# Side-chain changes in a nanobody modelled against a bacterial HPt domain-containing protein

Target, a bacterial HPt domain-containing protein: MDLTGNNAGGHNVSKVESNVDFDELLERVGGDAEFLQELFDIFLEDSVNLLSEIKENIASGDNEALQRTAHKLKGSISNFVPTGPVFDAAKSLEFMGRENELDAADTGYQQLTEHLTDLHSTIKQYGDNLA

Starting nanobody: QVQLVESGGGSVQAGGSLRLSCAASGTTFSSYTIGWFRQAPGKEREGVAALYAEFNYPYYADSVKGRFTVSLDNAKNTVYLQMNSLKPEDTALYYCAATTKVVRGEDVFGVMDYWGQGTQVTVSA

A model of the two together, with the target as the first chain:
Amino acid sequence: MDLTGNNAGGHNVSKVESNVDFDELLERVGGDAEFLQELFDIFLEDSVNLLSEIKENIASGDNEALQRTAHKLKGSISNFVPTGPVFDAAKSLEFMGRENELDAADTGYQQLTEHLTDLHSTIKQYGDNLA
Amino acid sequence: QVQLVESGGGSVQAGGSLRLSCAASGTTFSSYTIGWFRQAPGKEREGVAALYAEFNYPYYADSVKGRFTVSLDNAKNTVYLQMNSLKPEDTALYYCAATTKVVRGEDVFGVMDYWGQGTQVTVSA
């Protein structure tokens, strides 16, 4: 049972797909977990705004804006999770915008939203567990 | 060997704008923290802006916040400092610097490993 009803099924794919290497990221910030959390907070806010823009780009049929906005979100995701389903979902929307092939864009948006929500939950759980 | 080369300095009147460039060779800026510093005659060198390139996250000193913007062009391996609404007190020799360290806030300015030679900015009243 989940809040959306969309996560039922299969093995626990969302855990596998939310593979943030927190130890590596913490090492990159010199062990400063509070600073890492600040960087995460910026990402959480920016990704929500970019996701909202993607929805607007799709609704307006603006394929060039979709390409640009998905590219920005893909870049932001890659700073923390350089591979995996959330990165792939953003990349897929970027491709749809670039090729002006928006028939599948609503489905792509739903998939991106699901994977980004999982990533957000993983990041927030890390913050809750900080020592 | 890492080399940093600044350019884009010059003279402008107060209220004007300039864009400084810092091009890197011998390394790739995308995995670095890049800082911009300035030193006015008779004063100590001070940090004015940093970009944590790995996280695309800028930091600004209070004296330039809202007027200066730092950005990175990965394809050109070049960091820019866009300086708007310039004041005579912005007159200084401006330096680019870089480190692999990621350090919070103002303390980032104390950990730079590589330095450029500087480019002069002069702002007339």

The site was largely helical. It combined the target's hydrophobic L25, V29, F35, L39, I42 and F80 with polar and charged residues, including R28, N79 and the acidic D32, E34 and E38. The starting nanobody met it through Y52, E54, F55 and Y57 in CDR2, and V102 and R104 in CDR3. Residues were numbered sequentially along each chain, without an antibody numbering scheme.

All structures and shifts in binding were computed predictions, and none was checked by experiment. Each mutant was made from, and compared with, the best nanobody so far, termed the template.

## CDR2 and CDR3 on the hydrophobic surface

The first mutant carried V103→P, at a CDR3 valine that only grazed target F35. Predicted binding was weaker, and the complex could not be modelled reliably. With so little contact to lose, the cost may have come from proline restricting the loop backbone.

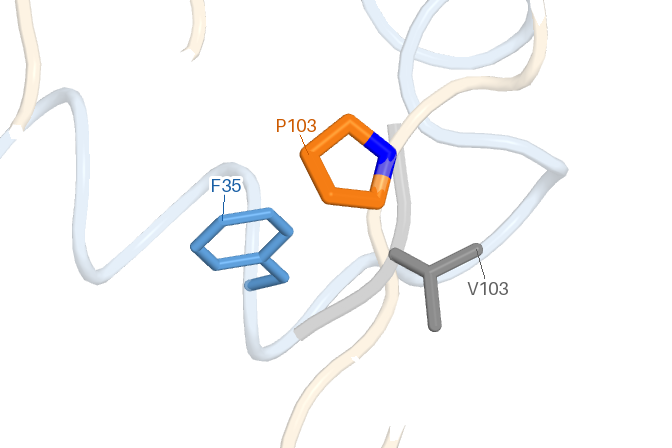
V103→P overlaid on the template pose near target F35, with the old side chain gray, the new one orange and target residues blue. These views use one predicted model apiece and draw its polar contacts as dashes; a bond that most other predictions lack is treated as absent in the text.

F55→W/V102→T/R104→M altered three contact residues. F55 had rested on target V29, L39 and F80, and V102 on target R28, V29 and F35, while R104 had lain against target F35 and formed salt bridges with E34 and E38. This mutant was expected to be a weaker binder. Its placement was uncertain, and the loss of positive charge was only one possible cause.

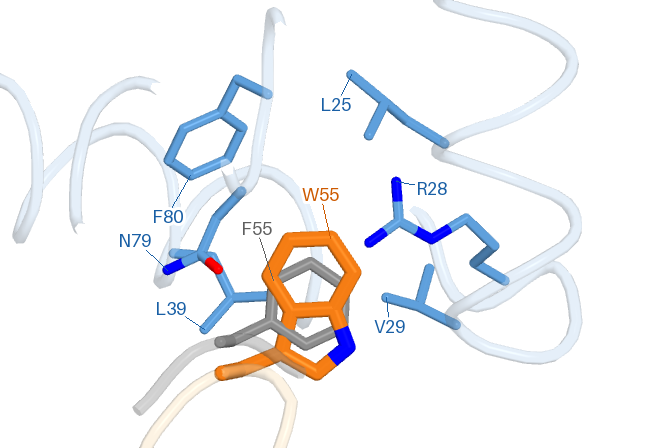
F55→W with target L25, R28, V29, L39, N79 and F80.

F55→I/Y57→P replaced two CDR2 rings: F55, against target V29, L39 and F80, and Y57, which touched target F35, L39 and I42 and hydrogen-bonded to E38. The result was a predicted loss, with no dependable binding geometry. Reduced aromatic surface or a proline-distorted loop could have been responsible.

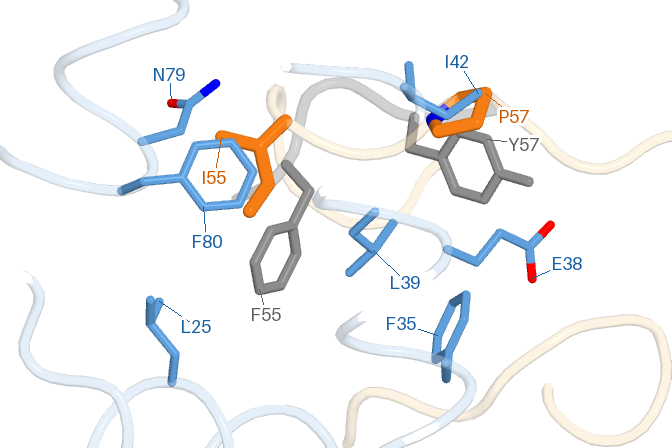
F55→I/Y57→P overlaid on the template pose, with target F35, E38, L39, I42 and F80.

In F29→L/V102→W, the nanobody's F29 in CDR1 had made no persistent contact, whereas V102 had touched target R28, V29 and F35. Predicted binding was much stronger, and this mutant became the template. W102 packed against target L25, R28, V29, L36 and L39, and its backbone hydrogen-bonded to that of R28. The large indole probably covered hydrophobic surface beyond the reach of valine. The nanobody's L29 still made no lasting contact, although an indirect contribution could not be excluded.

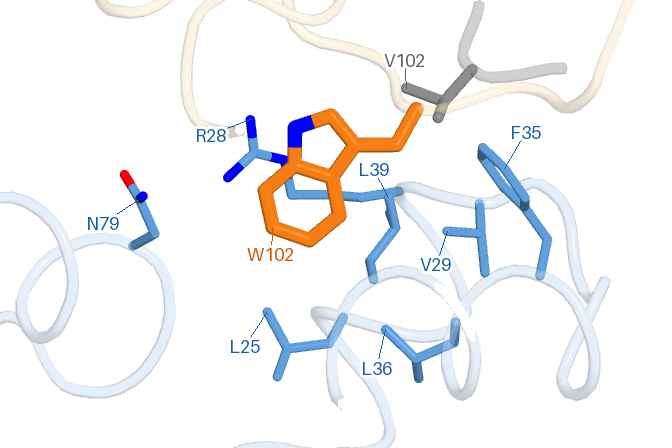
V102→W among target L25, R28, V29, F35, L36 and L39.

The next mutant was F55→M/W102→I/R104→F. In the template, F55 touched target L39 and F80, W102 lay among the target's aliphatic residues, and R104 paired with target D32 and E38 while resting on F35. A large predicted loss followed, and no trustworthy complex emerged. Both packing and charge pairing may have suffered, but their effects could not be separated.

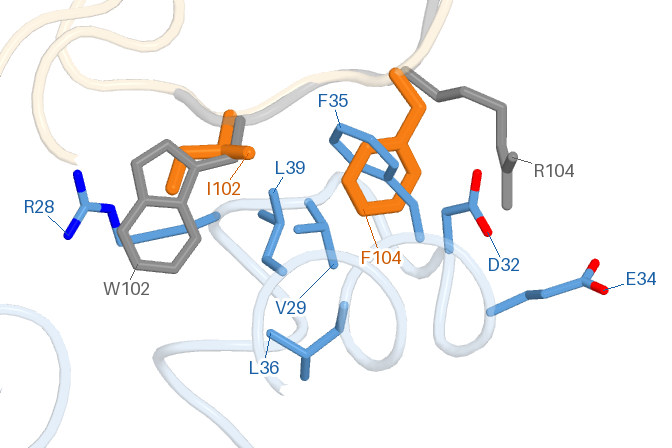
W102→I/R104→F overlaid on the template pose, with target R28, V29, D32, E34, F35 and L39.

P58→A/W102→P/V103→S changed a proline with no stable contact, the broadly packed tryptophan, and a valine that brushed target R28 and F35. It was expected to be a much weaker binder and could not be placed with confidence. Proline at 102 would remove both the indole and a backbone amide hydrogen, a plausible cause that this combination did not isolate.

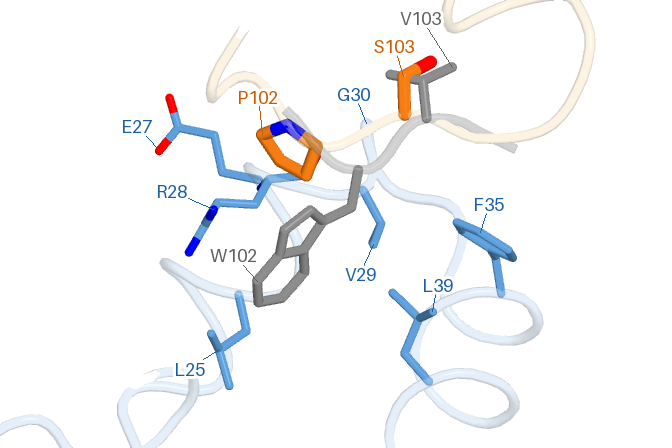
W102→P/V103→S overlaid on the template pose, with target L25, R28, V29, G30, F35 and L39.

## The polar contacts and the packing between them

R104→K exchanged the arginine that bridged target D32 and E38 and lay against F35. Predicted binding was essentially unchanged, and the template kept arginine. K104 retained the F35 packing and the E38 salt bridge, though not the bridge to D32. A long, positively charged side chain therefore seemed to matter more than the guanidinium group itself.

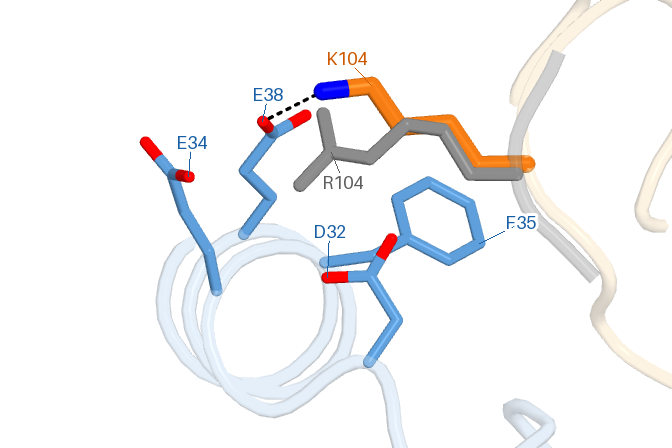
R104→K beside target D32, E34, F35 and E38.

E54→S/W102→V/V103→P removed a glutamate that formed a salt bridge with target R28 and contacted N79, returned the extensively packed W102 to valine, and replaced the lightly touching V103. Predicted binding was much weaker, with no reliable structure to inspect. The loss was consistent with the earlier results for valine at 102 and proline at 103, but the role of serine remained unknown.

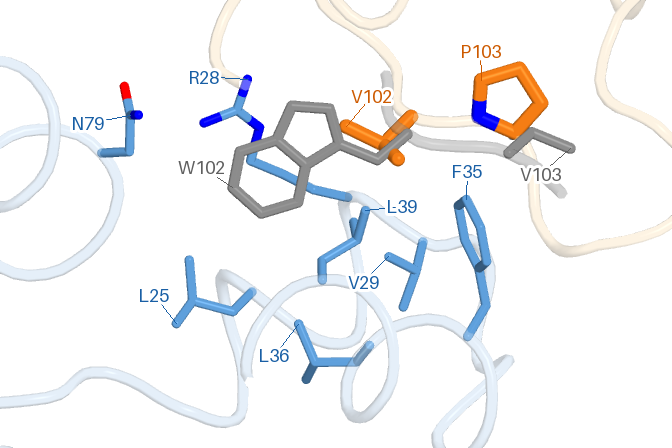
W102→V/V103→P overlaid on the template pose, with target L25, R28, V29, F35, L36 and L39.

E54→N was made alone. Besides pairing with target R28, E54 had packed against target N79 and hydrogen-bonded to it through the nanobody backbone. The change brought a predicted gain and was carried forward. N54 gave up the salt bridge, kept both N79 contacts and added another hydrogen bond to that residue. An amide can both donate and accept hydrogen bonds, and its fit with N79 apparently outweighed the lost charge pair.

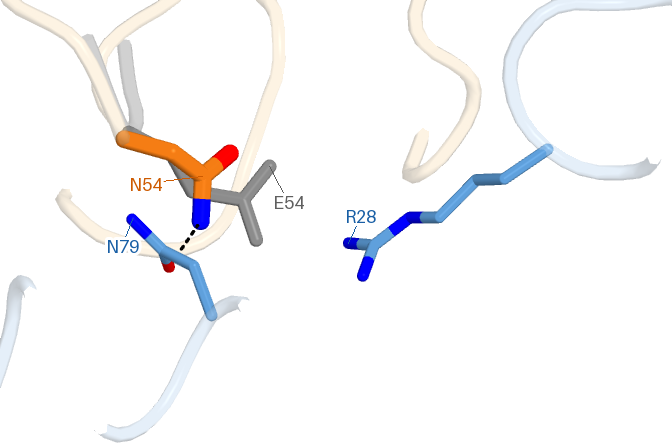
E54→N with target R28 and N79.

W102→I replaced a tryptophan that now touched target L25, R28, V29, L39, N79 and F80. The mutant was expected to be a weaker binder. I102 preserved the backbone hydrogen bond with target R28 but packed only against R28, V29 and F35. The nanobody also shifted, losing a hydrogen bond from N54 to target N79 and the packing of Y57 on target F35. This single change suggested that position 102 needed the breadth of the indole as well as its hydrophobicity.

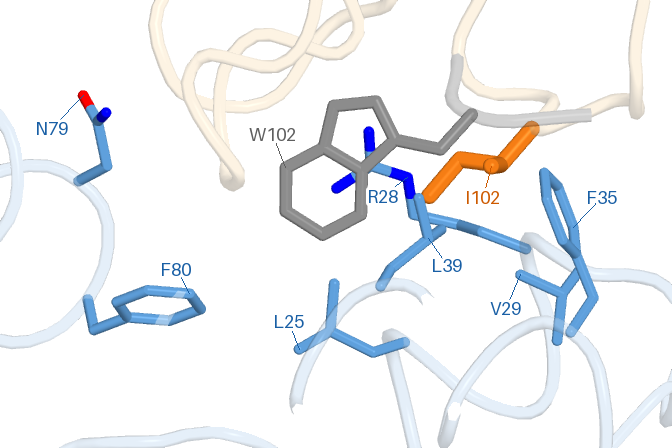
W102→I among target L25, R28, V29, F35, L39, N79 and F80.

## Around target F35 and the acidic residues

Y52→D/Y57→G/R104→L changed three residues that lay against target F35. Y57 had also touched target I42 and hydrogen-bonded to E38, and R104 had paired with target D32 and E38. The predicted loss was large, and the binding geometry was unresolved. The changes probably stripped packing from F35 while making the nanobody more negative beside an acidic surface.

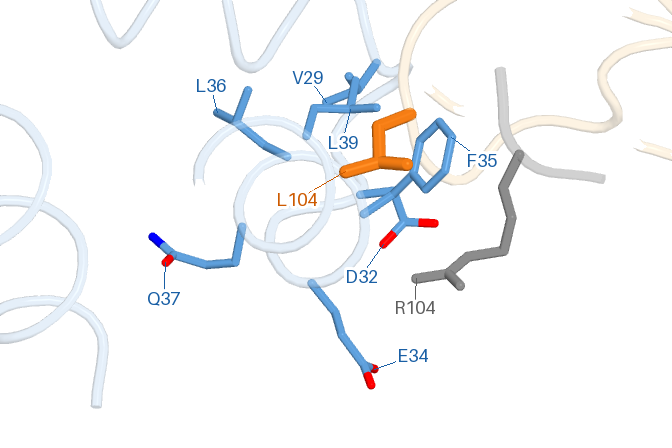
R104→L overlaid on the template pose, with target V29, D32, E34, F35 and L36.

Y57→G/V103→R/R104→Y replaced the tyrosine on target F35, E38 and I42, the valine skimming target R28 and F35, and the arginine paired with target D32 and E38. Predicted binding was far weaker. No credible complex was obtained, but the new arginine at 103 evidently did not compensate for the combined removal of the ring at 57 and the charge at 104.

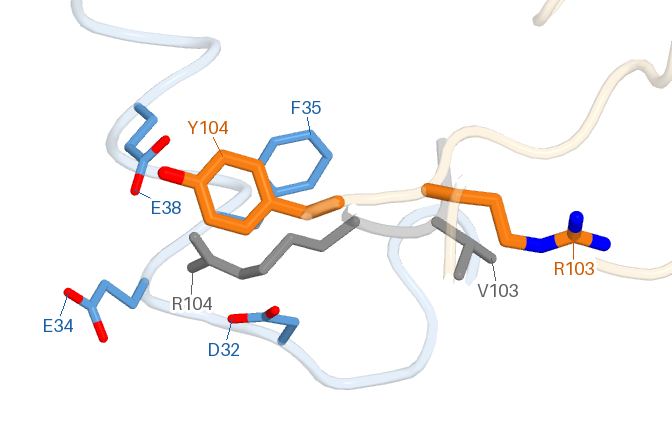
V103→R/R104→Y overlaid on the template pose, with target D32, E34, F35 and E38.

W102→Q/R104→V involved two CDR3 residues, one spanning the target surface from L25 to F80 and the other contacting target D32, F35 and E38. This mutant was expected to be a much weaker binder, and its orientation remained uncertain. Glutamine was probably a poor match for the hydrophobic surface, and valine could form no salt bridge, so either change may have contributed.

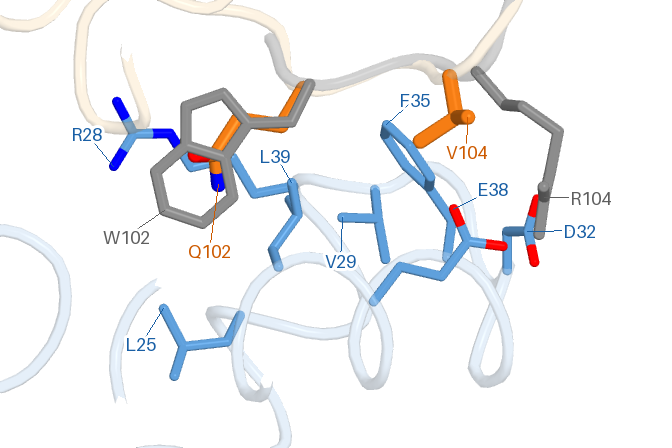
W102→Q/R104→V overlaid on the template pose, with target L25, R28, V29, D32, F35, E38 and L39.

S31→T/Y32→W/Y57→M spanned CDR1 and CDR2. The nanobody's S31 had only brushed target R28, its Y32 had made no consistent contact, and Y57 had touched target F35 and I42 and hydrogen-bonded to E38. Predicted binding was stronger, and all three changes entered the template. T31 made a backbone hydrogen bond to target R28, while W32 still lacked a stable contact. M57 packed against target F35 and L39, without the E38 hydrogen bond. Flexible methionine may have fitted this hydrophobic surface well, but the gain could not be assigned to one change.

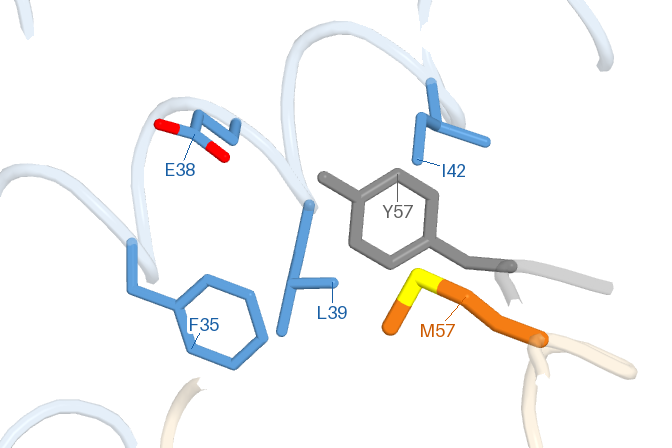
Y57→M with target F35, E38, L39 and I42.

## Around target R28 and the adjoining loop

V103→H replaced the valine that made only glancing contact with target R28 and F35. The mutant was expected to be a stronger binder and became the template. H103 hydrogen-bonded to the backbone of target R28 and packed against V29 and G30, although the backbone hydrogen bond from the nanobody's T31 to R28 disappeared. The imidazole probably helped by offering both a polar nitrogen and a flat packing face where the target helix gave way to a loop.

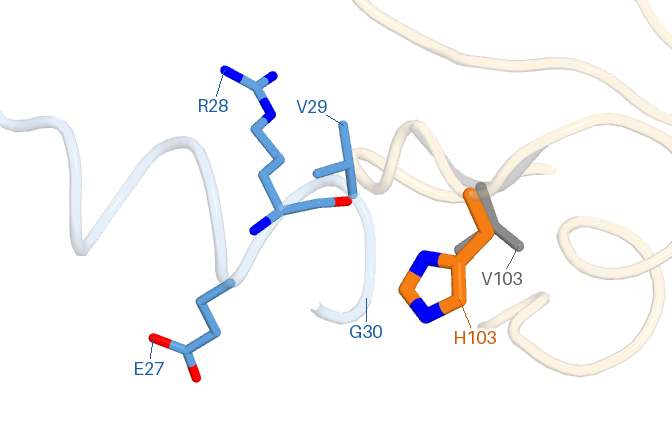
V103→H beside target E27, R28, V29 and G30.

H103→S then exchanged that histidine, with its contacts to target R28, V29 and G30, for a small hydroxyl-bearing residue. There was a predicted loss. S103 made only marginal contact with target R28, V29 and F35. Polarity alone seemed insufficient, presumably because serine was too short to reproduce the hydrogen bond or the packing.

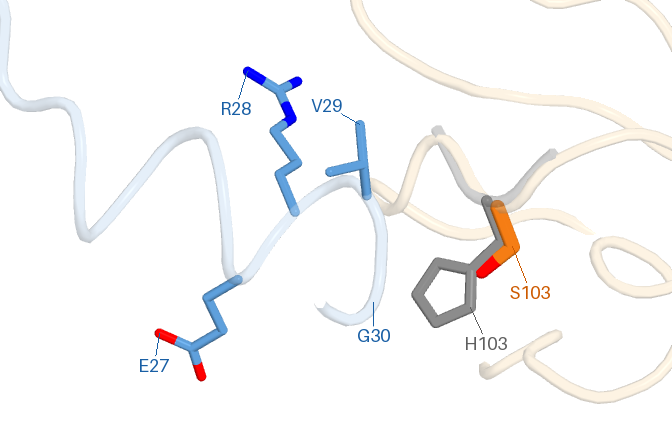
H103→S beside target E27, R28, V29 and G30.

In Y52→D/F55→Y/R104→W, Y52 had rested on target F35, F55 on target L39, N79 and F80, and R104 on target F35 with salt bridges to D32 and E38. Predicted binding was much weaker, and the modelling did not settle on a complex. As in the earlier mutant containing Y52→D, an acid was added while the charge at 104 was removed, which probably suited the target's acidic residues poorly. The effect of the added hydroxyl at 55 could not be distinguished.

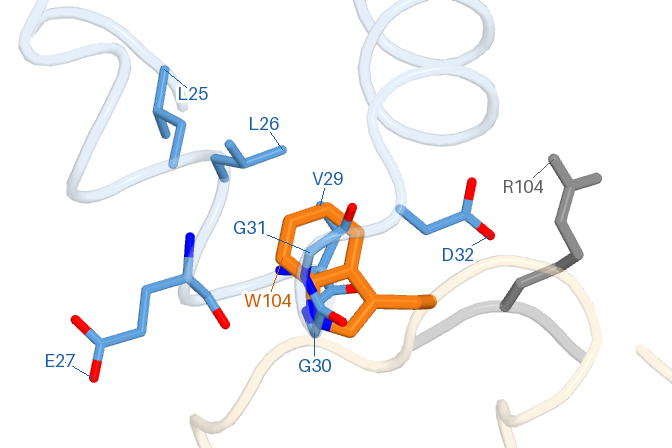
R104→W overlaid on the template pose, with target L25, E27, V29, G30, G31 and D32.

N54→R replaced the asparagine that packed against target N79 and made two hydrogen bonds to it. This mutant was expected to be a weaker binder. R54 maintained those kinds of contact with N79, but it brought a positive charge close to target R28, and a backbone hydrogen bond from the nanobody's T100 to R28 was lost. Repulsion between the two arginines was the likely reason.

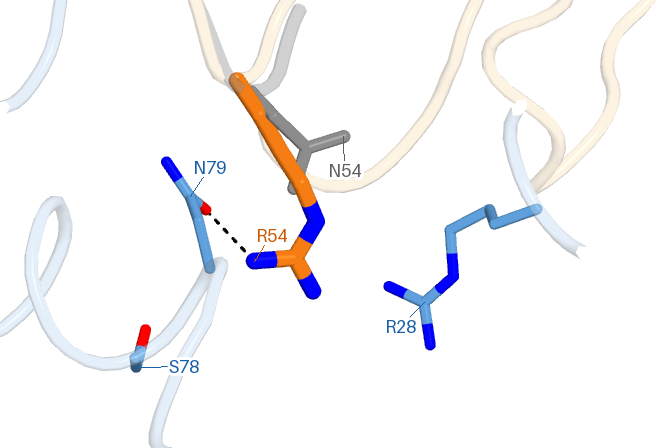
N54→R with target R28, S78 and N79.

## The whole interface

The best design carried F29→L/S31→T/Y32→W/E54→N/Y57→M/V102→W/V103→H. Its interface was modelled with confidence, and its predicted binding was much stronger than that of the starting nanobody.

Final nanobody: QVQLVESGGGSVQAGGSLRLSCAASGTTLSTWTIGWFRQAPGKEREGVAALYANFNMPYYADSVKGRFTVSLDNAKNTVYLQMNSLKPEDTALYYCAATTKWHRGEDVFGVMDYWGQGTQVTVSA

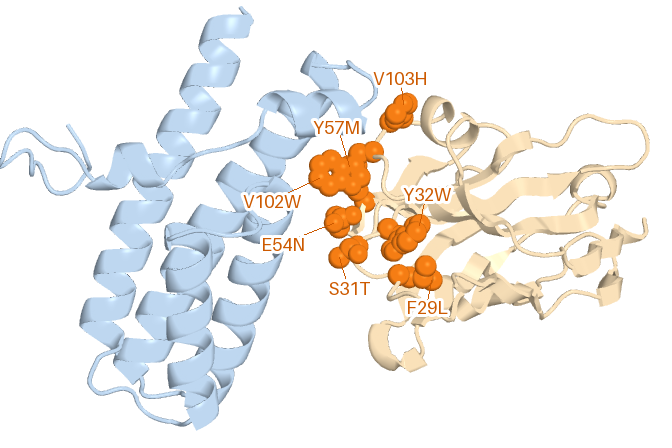
The final complex, with the target pale blue, the nanobody pale orange and the side chains that differ from the start as orange spheres.

The predictions favored a large aromatic residue at nanobody position 102, where tryptophan covered target L25, R28, V29, L39, N79 and F80. Hydrophobic CDR2 side chains extended this packing: Y52 on target F35, F55 on target L39, N79 and F80, and M57 on target F35 and L39. These three positions were changed only in combinations, so their individual preferences were less certain.

Around this core, the predictions favored a neutral amide at 54 to hydrogen-bond with target N79, histidine at 103 to reach target R28 through G30, and arginine or lysine at 104 to pair with target E38. Backbone hydrogen bonds from the nanobody's T100 and W102 to target R28 completed the interface. Single changes argued against a smaller aliphatic residue at 102, proline or serine at 103, and a positive charge at 54. Combinations that removed the positive charge at 104, or put glycine or proline at 57, were also consistently predicted to weaken binding.